Antibody Fv variants against Tetragenococcus MazF

Target, the MazF toxin of a Tetragenococcus toxin-antitoxin module: MNSKKSESYLPERQDIVWIDFDPSKGKEIQKRRPAVIVSSKKYSQLTGLTVVIPVTHATNNRFLNTDFLVPIQDGKVNGFANPLQIFSFDFKKRKIKKAGQVNDAAYAKIQQTLLFVVSSSNG

Starting Fv: VH: EVQLVESGGGLVQPKGSLKLSCATSGFSSGKILLHWVRQAPGKDLEWVARILDARFGYATYYAASVKDRITISRDDSQSMLYLEMNSLRSEDTAMYYCVRTEYDLSGKPTDFWGQGTTLTVSS VL: EIQMTQTTSSLSASLGDRVTISCRASQDIDNNLNWYQQQPDGAVKLLIYYADKLESGVPSRFSGSGSGTDYSLTITNLEQEDIATYFCQQIYLLPLTFGGGTKLEIK

A model of the two together, with the target as the first chain:
């Protein structure tokens, strides 16, 4: 009797993933696209959710301020992460797949901007 | 004004080594990506390598065809970009272009290409 | 990796003509496509970025179109200075890849 060896991927912060952004509305990102994981594996294990930042082309960014865009070029991805655009998703329903990990300098920049977004002080 | 001047090309024996240089001038407050692109005689342009700036830890990225044989680096104090090439093969014979891509705050790119320098690997 | 195909390697046209150069990607690249002009002396410049956006200093007779896997560069009112080879490039995934080029000649 063989034990089941089913093990689903649990997203961990700093991971680059492919994930479905549809269904979406308005100015939300559409289609299956790369994203950076910014929530912990434990959060995903407990909730079935993950927090992601999409990776898009710089000139297709509707917020028009590239000082916040972080180049993402790991996992064969070529684009920019926009830490001002944050999503919380059911990652299993959105067919998450790991593609790699963001380099430390780029991830530190993403974290810095996230703290700016969610911090009680403007900074 | 941005100017890119490649140098260091020449004739090299197989399995030899060569270091290409690119003098870049001009200063921009925008995001700067530095690349090497090559074109073998009668062939397509081929992206070779990319290096990010200090804000992102000078992260480097390589085409699979050249990984482990080629090192991209930059020296911002001297405004120099380098491509160090080892274990050279006949297929490395090409015109090598230094390329700088700048993005303004709206994400619009501006490309600057050097004139190229020729590397010939003897047969 | 993503392959870029320009099926027309050479094209002849007359001054004043309208020409269209095609480029096909092996997968959807979501408009992450650039067009470059390479002069006979080897000098290269960006013409079109993100499929349909004109780079600064490029004449308005150049335009880009397309989506998904199929893209085109159109040159209207063809001039002598347009003798060049035109390359598409996808910037969607690494490695960045170029099409084989289309050499444009004036009759």
């Amino acid at each position: 009797m063989n034990s089941k060896k089913s093990e689903s991927y649990l997203p961990e912060r700093q991971d680059i993933v492919w994930i479905d952004f549809d269904p979406s509305k308005g100015k939300e990102i559409q289609k299956r696209r790369p994203a950076v994981i910014v929530s912990s594996k434990k959060y995903s294990q407990l909730t079935g959710l993950t927090v992601v930042i999409p990776v898009t082309h710089a000139t297709n960014n509707r917020f028009l301020n590239t000082d916040f865009l972080v180049p993402i070029q790991d996992g064969k991805v070529n684009g920019f992460a926009n830490p001002l655009q944050i999503f919380s998703f059911d990652f299993k329903k959105r067919k998450i797949k790991k593609a790699g990990q963001v380099n430390d300098a780029a991830y530190a920049k993403i974290q810095q901007t996230l703290l700016f977004v969610v911090s009680s002080s403007n900074g | 004004e941005v100017q890119l001047v490649e140098s260091g090309g020449g004739l090299v024996q197989p399995k030899g080594s060569l270091k290409l240089s690119c003098a870049t001038s001009g200063f921009s407050s925008g995001k700067i990506l530095l690349h090497w692109v090559r074109q073998a005689p009668g062939k397509d342009l081929e992206w070779v390598a990319r290096i990010l700036d200090a804000r992102f830890g000078y992260a480097t990225y390589y085409a699979a065809s050249v990984k482990d044989r080629i090192t991209i680096s930059r020296d911002d104090s001297q405004s120099m970009l380098y491509l160090e090439m080892n274990s050279l093969r006949s297929e490395d014979t090409a015109m090598y272009y230094c390329v700088r891509t700048e993005y303004d705050l709206s994400g619009k790119p501006t490309d600057f290409w050097g004139q190229g320098t020729t590397l010939t690997v003897s047969s | 990796e993503i392959q870029m195909t320009q099926t027309t390697s050479s094209l002849s046209a007359s001054l004043g003509d309208r020409v269209t150069i095609s480029c096909r990607a092996s997968q959807d690249i979501d408009n992450n496509l650039n067009w470059y002009q390479q002069q006979p002396d080897g000098a290269v410049k960006l013409l079109i970025y993100y499929a349909d956006k004109l780079e600064s200093g490029v004449p308005s007779r150049f335009s880009g179109s397309g989506s998904g896997t199929d893209y085109s560069l159109t040159i209207t009112n063809l001039e002598q200075e347009d003798i060049a080879t035109y390359f598409c490039q996808q910037i969607y995934l690494l490695p960045l890849t170029f099409g084989g080029g289309t050499k444009l000649e004036i009759k």

The site is mostly loops, with W18 and R33 contributed by strands. Initially, the VH loops meet MazF around T66, P71 and F80, while VL covers W18, K31, R33, H57, T59 and K76 to N78. Antibody residues carry a VH or VL prefix, and unprefixed residues belong to MazF. Numbering runs sequentially along each chain rather than by an antibody scheme. All structures are models, and every binding outcome is predicted from a modeled interface rather than measured.

The variant VH R50→H / VH A59→T / VH S106→T / VL Y92→Q is predicted to impair binding severely. In the starting design, VH R50 hydrogen bonds to Q73 and N78, and VL Y92 rests against W18. Losing the arginine's reach and the aromatic ring could both matter, but the variant cannot be placed reliably and no replacement is isolated.

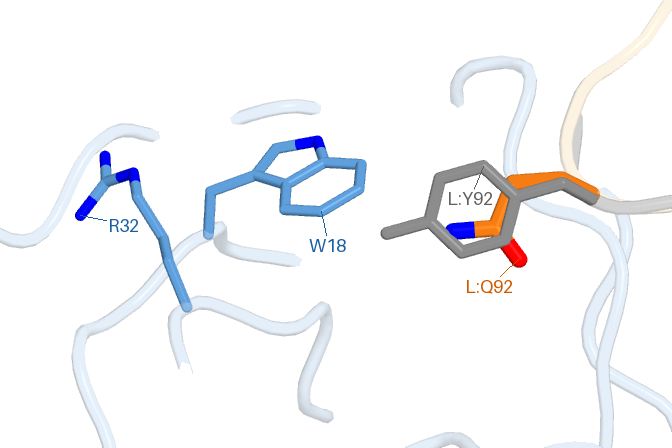
VL Y92→Q is overlaid on the earlier pose near W18 and R32, with the old side chain gray, the new one orange and MazF residues blue. Here and below, any dashes link polar atoms that lie close in one sampled model; a bond that most other predictions lack is treated as absent in the text.

VH L105→M / VH G107→E / VL Y49→H / VL L96→I is strongly disfavored by the calculation. Beforehand, VH L105 shares a backbone hydrogen bond with T66, VL Y49 lies against T59, and the other two positions only graze MazF. Glutamate in place of glycine might distort CDR-H3, although the new model is too uncertain to show this.

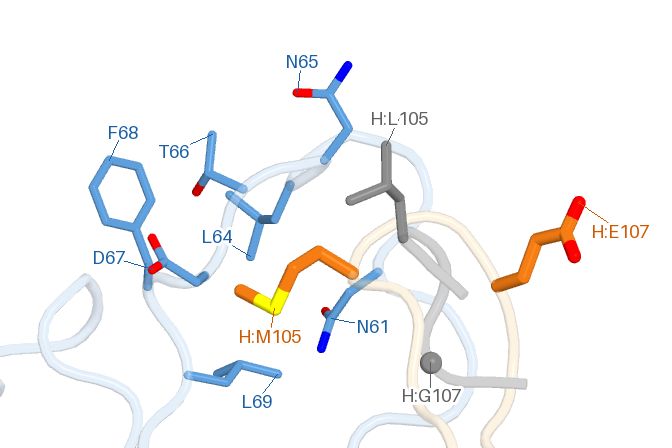
VH L105→M / VH G107→E is shown beside N61 and L64 to L69.

VH F56→V is predicted to improve binding and gives the new working design. The CDR-H2 phenylalanine contacts V70, P71 and K109, whereas valine contacts P71 and A106. The VH T60 backbone also gains a hydrogen bond to Q73, so the smaller hydrophobic side chain may let the loop settle more closely.

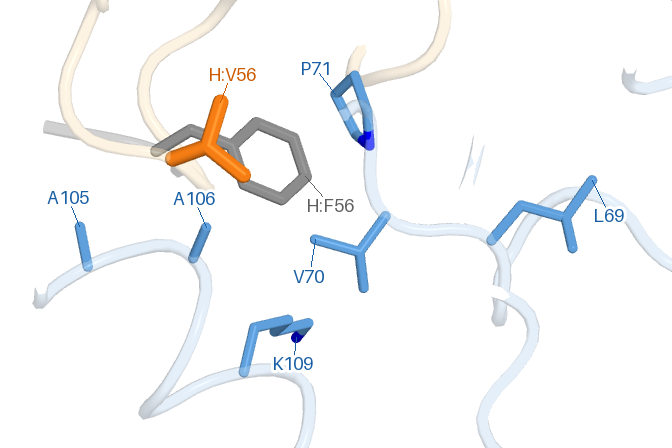
VH F56→V is shown with V70, P71, A106 and K109.

VH V56→L / VH G107→Y / VL L93→Y / VL L94→Y is predicted to bind much worse. In the working design's CDR-L3, VL L93 meets W18, while VL L94 nestles among Q73, K76 and N78 and bonds backbone to backbone with K76. The tyrosines may crowd the interface, but no dependable pose emerges.

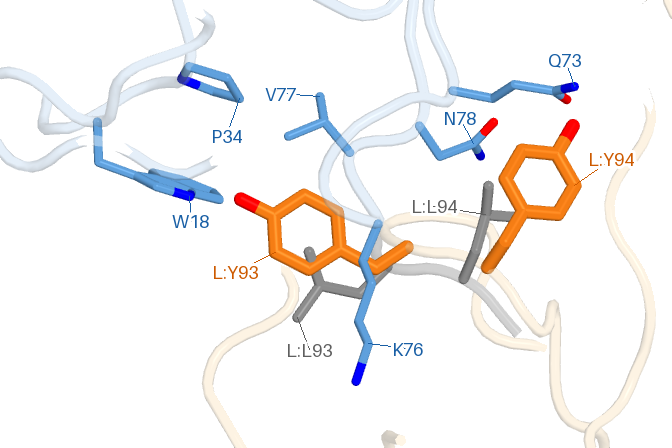
VL L93→Y / VL L94→Y is overlaid on the earlier pose near W18, Q73, K76 and N78.

VH L33→F / VL N32→Y is predicted to be beneficial, and both replacements are carried forward. In CDR-H1, VH L33 has no stable contact, whereas phenylalanine reaches P71 and F80. In CDR-L1, VL N32 only brushes H57, whereas tyrosine packs against it and hydrogen bonds to R33. Both rings plausibly fill unused space, though their contributions cannot be separated.

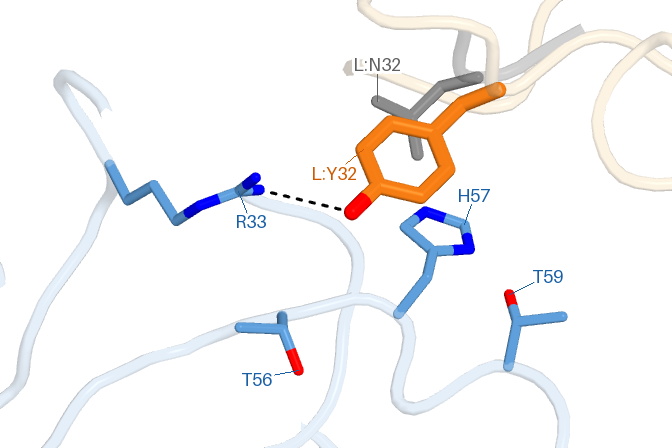
VL N32→Y is shown with R33, H57 and T59.

VH K31→R / VH V56→F / VH S106→D / VL I91→L is favored by the calculation and becomes the working design. The restored VH F56 now sits among L64, L69, P71 and F80, a different setting from its original one, and VH L52 also meets P71 and F80. This hydrophobic cluster may explain why the ring suits this context when valine is preferred in the earlier one. VH R31 gives up the lysine's salt bridge to D67, VH D106 stays peripheral, and VL L91 keeps the backbone bonds to H57 and N78. The gain belongs to the set as a whole.

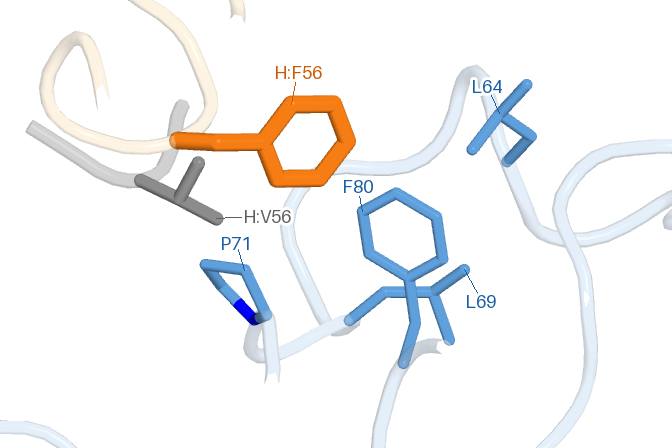
VH V56→F is shown among L64, L69, P71 and F80, with the old binder overlaid on the new pose.

VH D106→Q / VL Y92→L is predicted to be deleterious. VH position 106 skims N60 to R62 either way. VL Y92 packs against W18 and H57 and bonds to H57 through its backbone, while leucine only grazes H57 and N78. Loss of the broad aromatic face is the likelier cause.

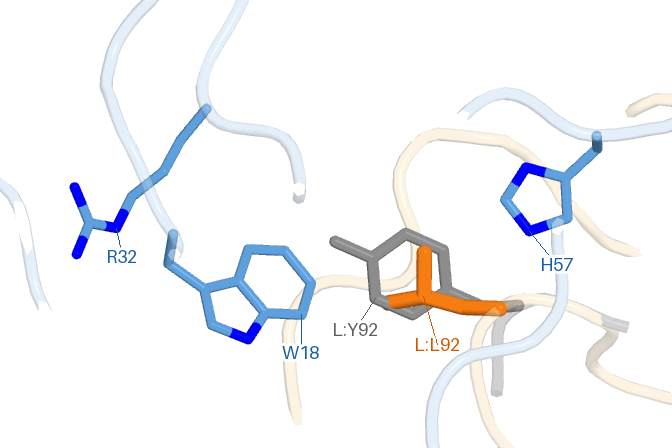
VL Y92→L is shown with W18, R32 and H57.

VH L52→V / VH G107→F / VL Y32→L / VL L94→S is predicted to impair binding greatly. It shrinks the side chains covering P71 and F80, H57 and T59, and K76 to N78. It also puts a ring on VH G107, whose backbone now bonds to that of N60. Any of these could hurt, and the resulting placement is unresolved.

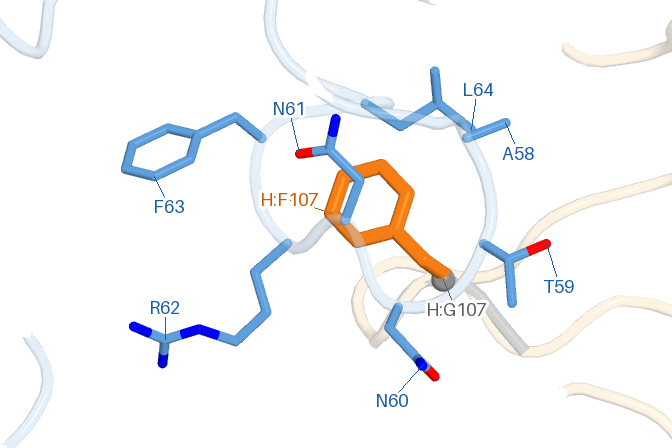
VH G107→F is overlaid on the earlier pose beside A58 to L64.

VH R55→F / VL L96→F is predicted to bind worse. VH R55 in CDR-H2 hydrogen bonds to N65 and the L64 backbone, whereas phenylalanine can only lean on N65 and T66. VL F96 adds packing against N78. The added nonpolar contact apparently fails to make up for lost hydrogen bonds and lost packing elsewhere, at T59 and V77.

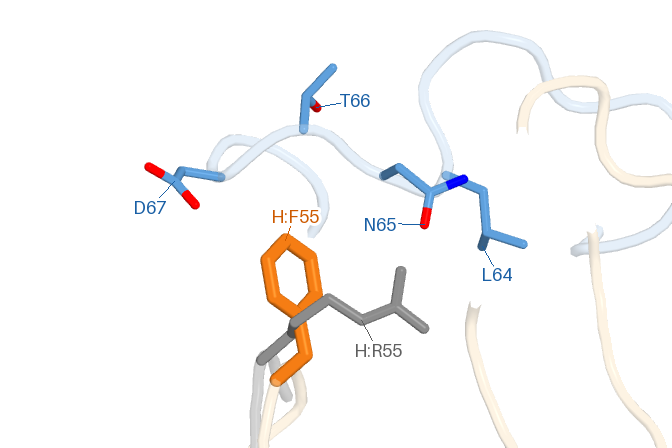
VH R55→F is shown beside L64 to D67.

VH D104→Y is disfavored by the calculation. Either residue at this CDR-H3 position bonds to N65 through its backbone, so the contacts do not explain the difference.

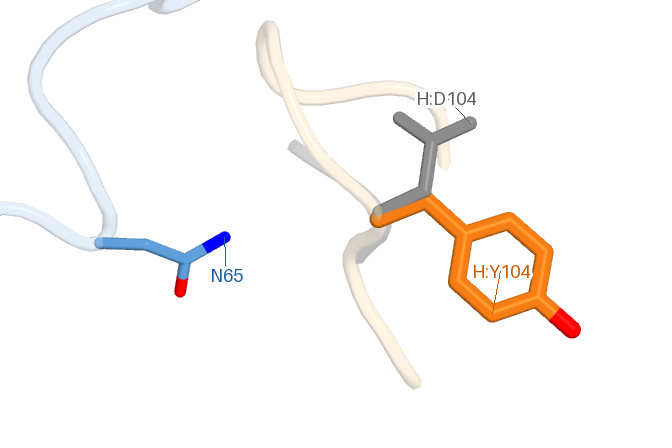
VH D104→Y is shown with N65.

VH T110→S is predicted to be neutral and is not kept. Neither side chain at this CDR-H3 position engages MazF consistently, and the loss of VL Y50 packing against T59 has no evident cost.

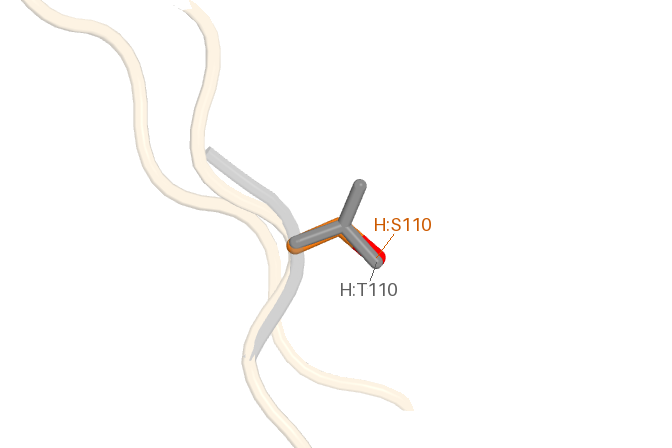
VH T110→S is shown with no MazF residue close enough to draw.

VH G107→H / VL L93→I / VL L94→T / VL L96→K is predicted to be highly deleterious. It alters the glycine at N60 and the leucines facing W18 and K76 to N78, and it brings a charge near N78. Crowding or poorer packing is plausible, but the new contacts cannot be established.

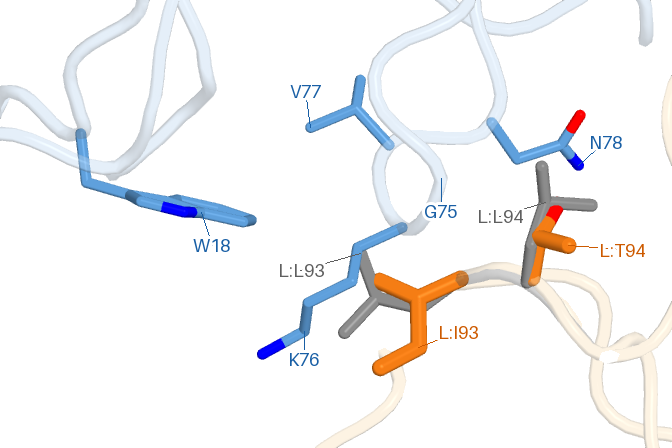
VL L93→I / VL L94→T is overlaid on the earlier pose near W18 and G75 to N78.

VL K53→R / VL L91→V / VL L93→M / VL L94→R is predicted to bind far worse. VL K53 is marginal to the interface, but the three leucines hold CDR-L3 against W18, H57 and K76 to N78. Although there is no trustworthy pose, the result suggests that this loop is sensitive even with VH G107 intact.

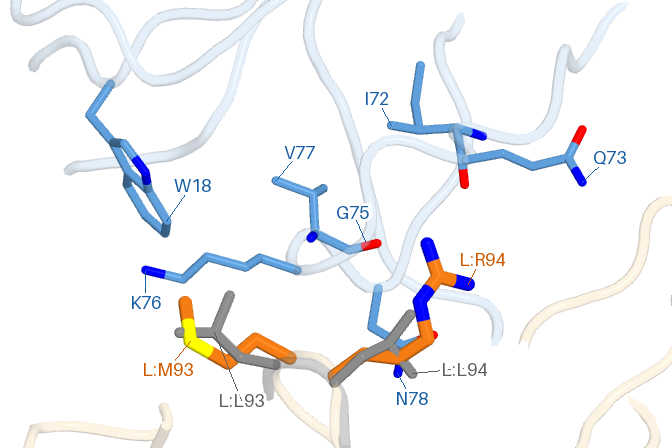
VL L93→M / VL L94→R is overlaid on the earlier pose near W18, Q73, K76 and N78.

VL Y32→F / VL L93→I is predicted to impair binding. Phenylalanine keeps the contact with H57 but loses T59, and isoleucine still meets W18. VL Y92 also loses its H57 packing, and VH D104 its bond to N65. New hydrogen bonds form elsewhere, but these conservative replacements seem to loosen the fit overall.

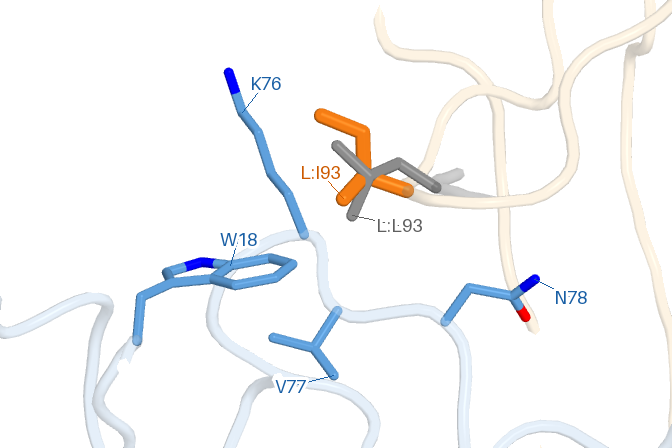
VL L93→I is shown with W18 and K76 to N78.

VL Y32→D / VL L91→D is heavily disfavored by the calculation. The aspartates add hydrogen bonds to H57 and N78 respectively, while VL positions 32 and 50 lose their packing against T59. Stripping water from two nearby carboxylates probably costs more than the new bonds return.

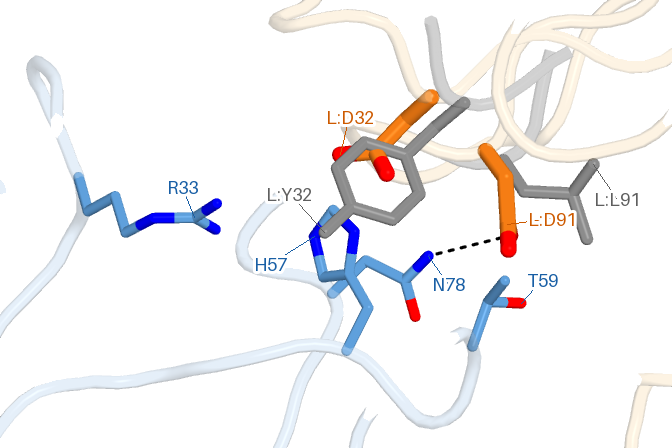
VL Y32→D / VL L91→D is shown with R33, H57, T59 and N78.

VH F56→W / VH D106→Y is predicted to be strongly deleterious. Tryptophan keeps P71 but exchanges L64, L69 and F80 for D67, V70 and K109, which suggests that it is too large for the cluster. VH Y106 gains a backbone bond to N61, while VH R55 loses its bond to N65. Neither replacement is tested alone.

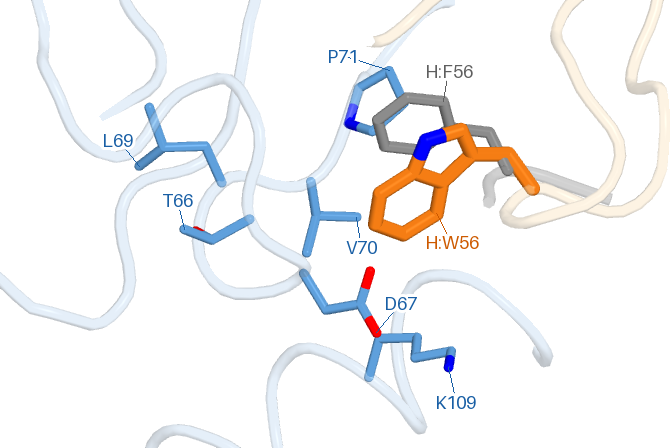
VH F56→W is shown near D67, V70, P71 and K109, with the old binder overlaid on the new pose.

VL D52→S is predicted to leave binding essentially unchanged and is not adopted. This CDR-L2 position has no lasting contact in either form, and a new hydrogen bond from VL K53 to N60 brings no clear advantage.

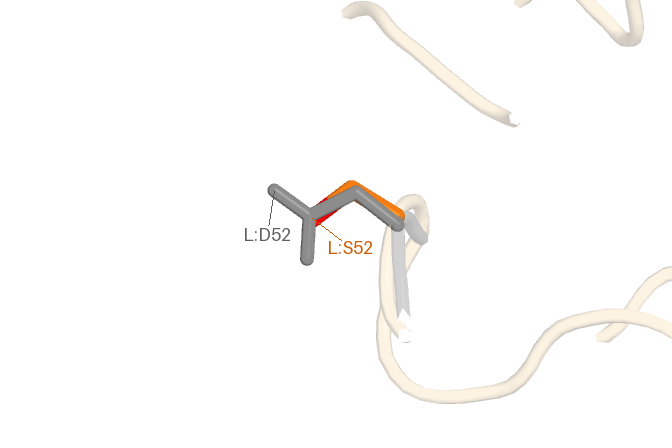
VL D52→S is shown with no MazF residue within drawing range.

The best design overall carries VH K31→R / VH L33→F / VH S106→D / VL N32→Y / VL I91→L, with VH F56 restored, and is predicted to bind much better than the start.

Final Fv: VH: EVQLVESGGGLVQPKGSLKLSCATSGFSSGRIFLHWVRQAPGKDLEWVARILDARFGYATYYAASVKDRITISRDDSQSMLYLEMNSLRSEDTAMYYCVRTEYDLDGKPTDFWGQGTTLTVSS VL: EIQMTQTTSSLSASLGDRVTISCRASQDIDNYLNWYQQQPDGAVKLLIYYADKLESGVPSRFSGSGSGTDYSLTITNLEQEDIATYFCQQLYLLPLTFGGGTKLEIK

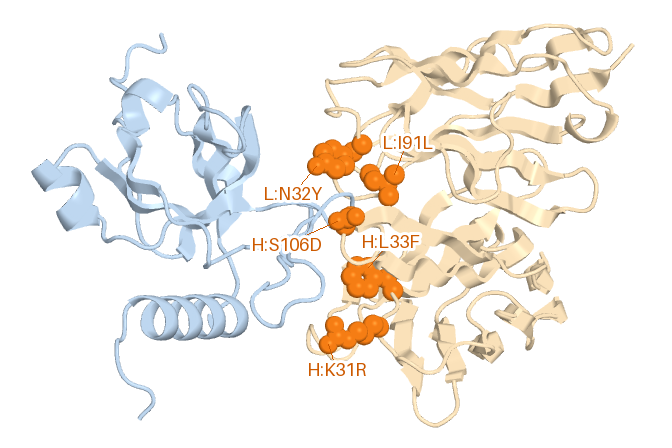
The final complex shows MazF in pale blue and the Fv in pale orange, with side chains that differ from the start as orange spheres.

The predictions favor a binder that covers the hydrophobic patch of L64, L69, P71 and F80 with VH F33, VH L52 and VH F56, though the best size at VH position 56 depends on its surroundings. They also favor tyrosines at VL positions 32 and 92 against H57, T59 and W18, and leucines at VL positions 91, 93 and 94, where CDR-L3 makes backbone bonds to H57, K76 and N78. Polar support comes from VH R50 at N78, VH R55 at N65 and the salt bridge from VL D30 to K31. In CDR-H3, VH Y103, VH D104 and VH G107 follow the A58 to N65 loop.

The calculation disfavors tyrosine at VH position 104, along with combinations that put tryptophan at VH position 56, place aspartates against H57 and N78, or remove the contacting tyrosines or arginines. Every variant that replaces VH G107 or VL L94 is predicted to bind far worse, so both are sensible to keep, although neither is changed in isolation.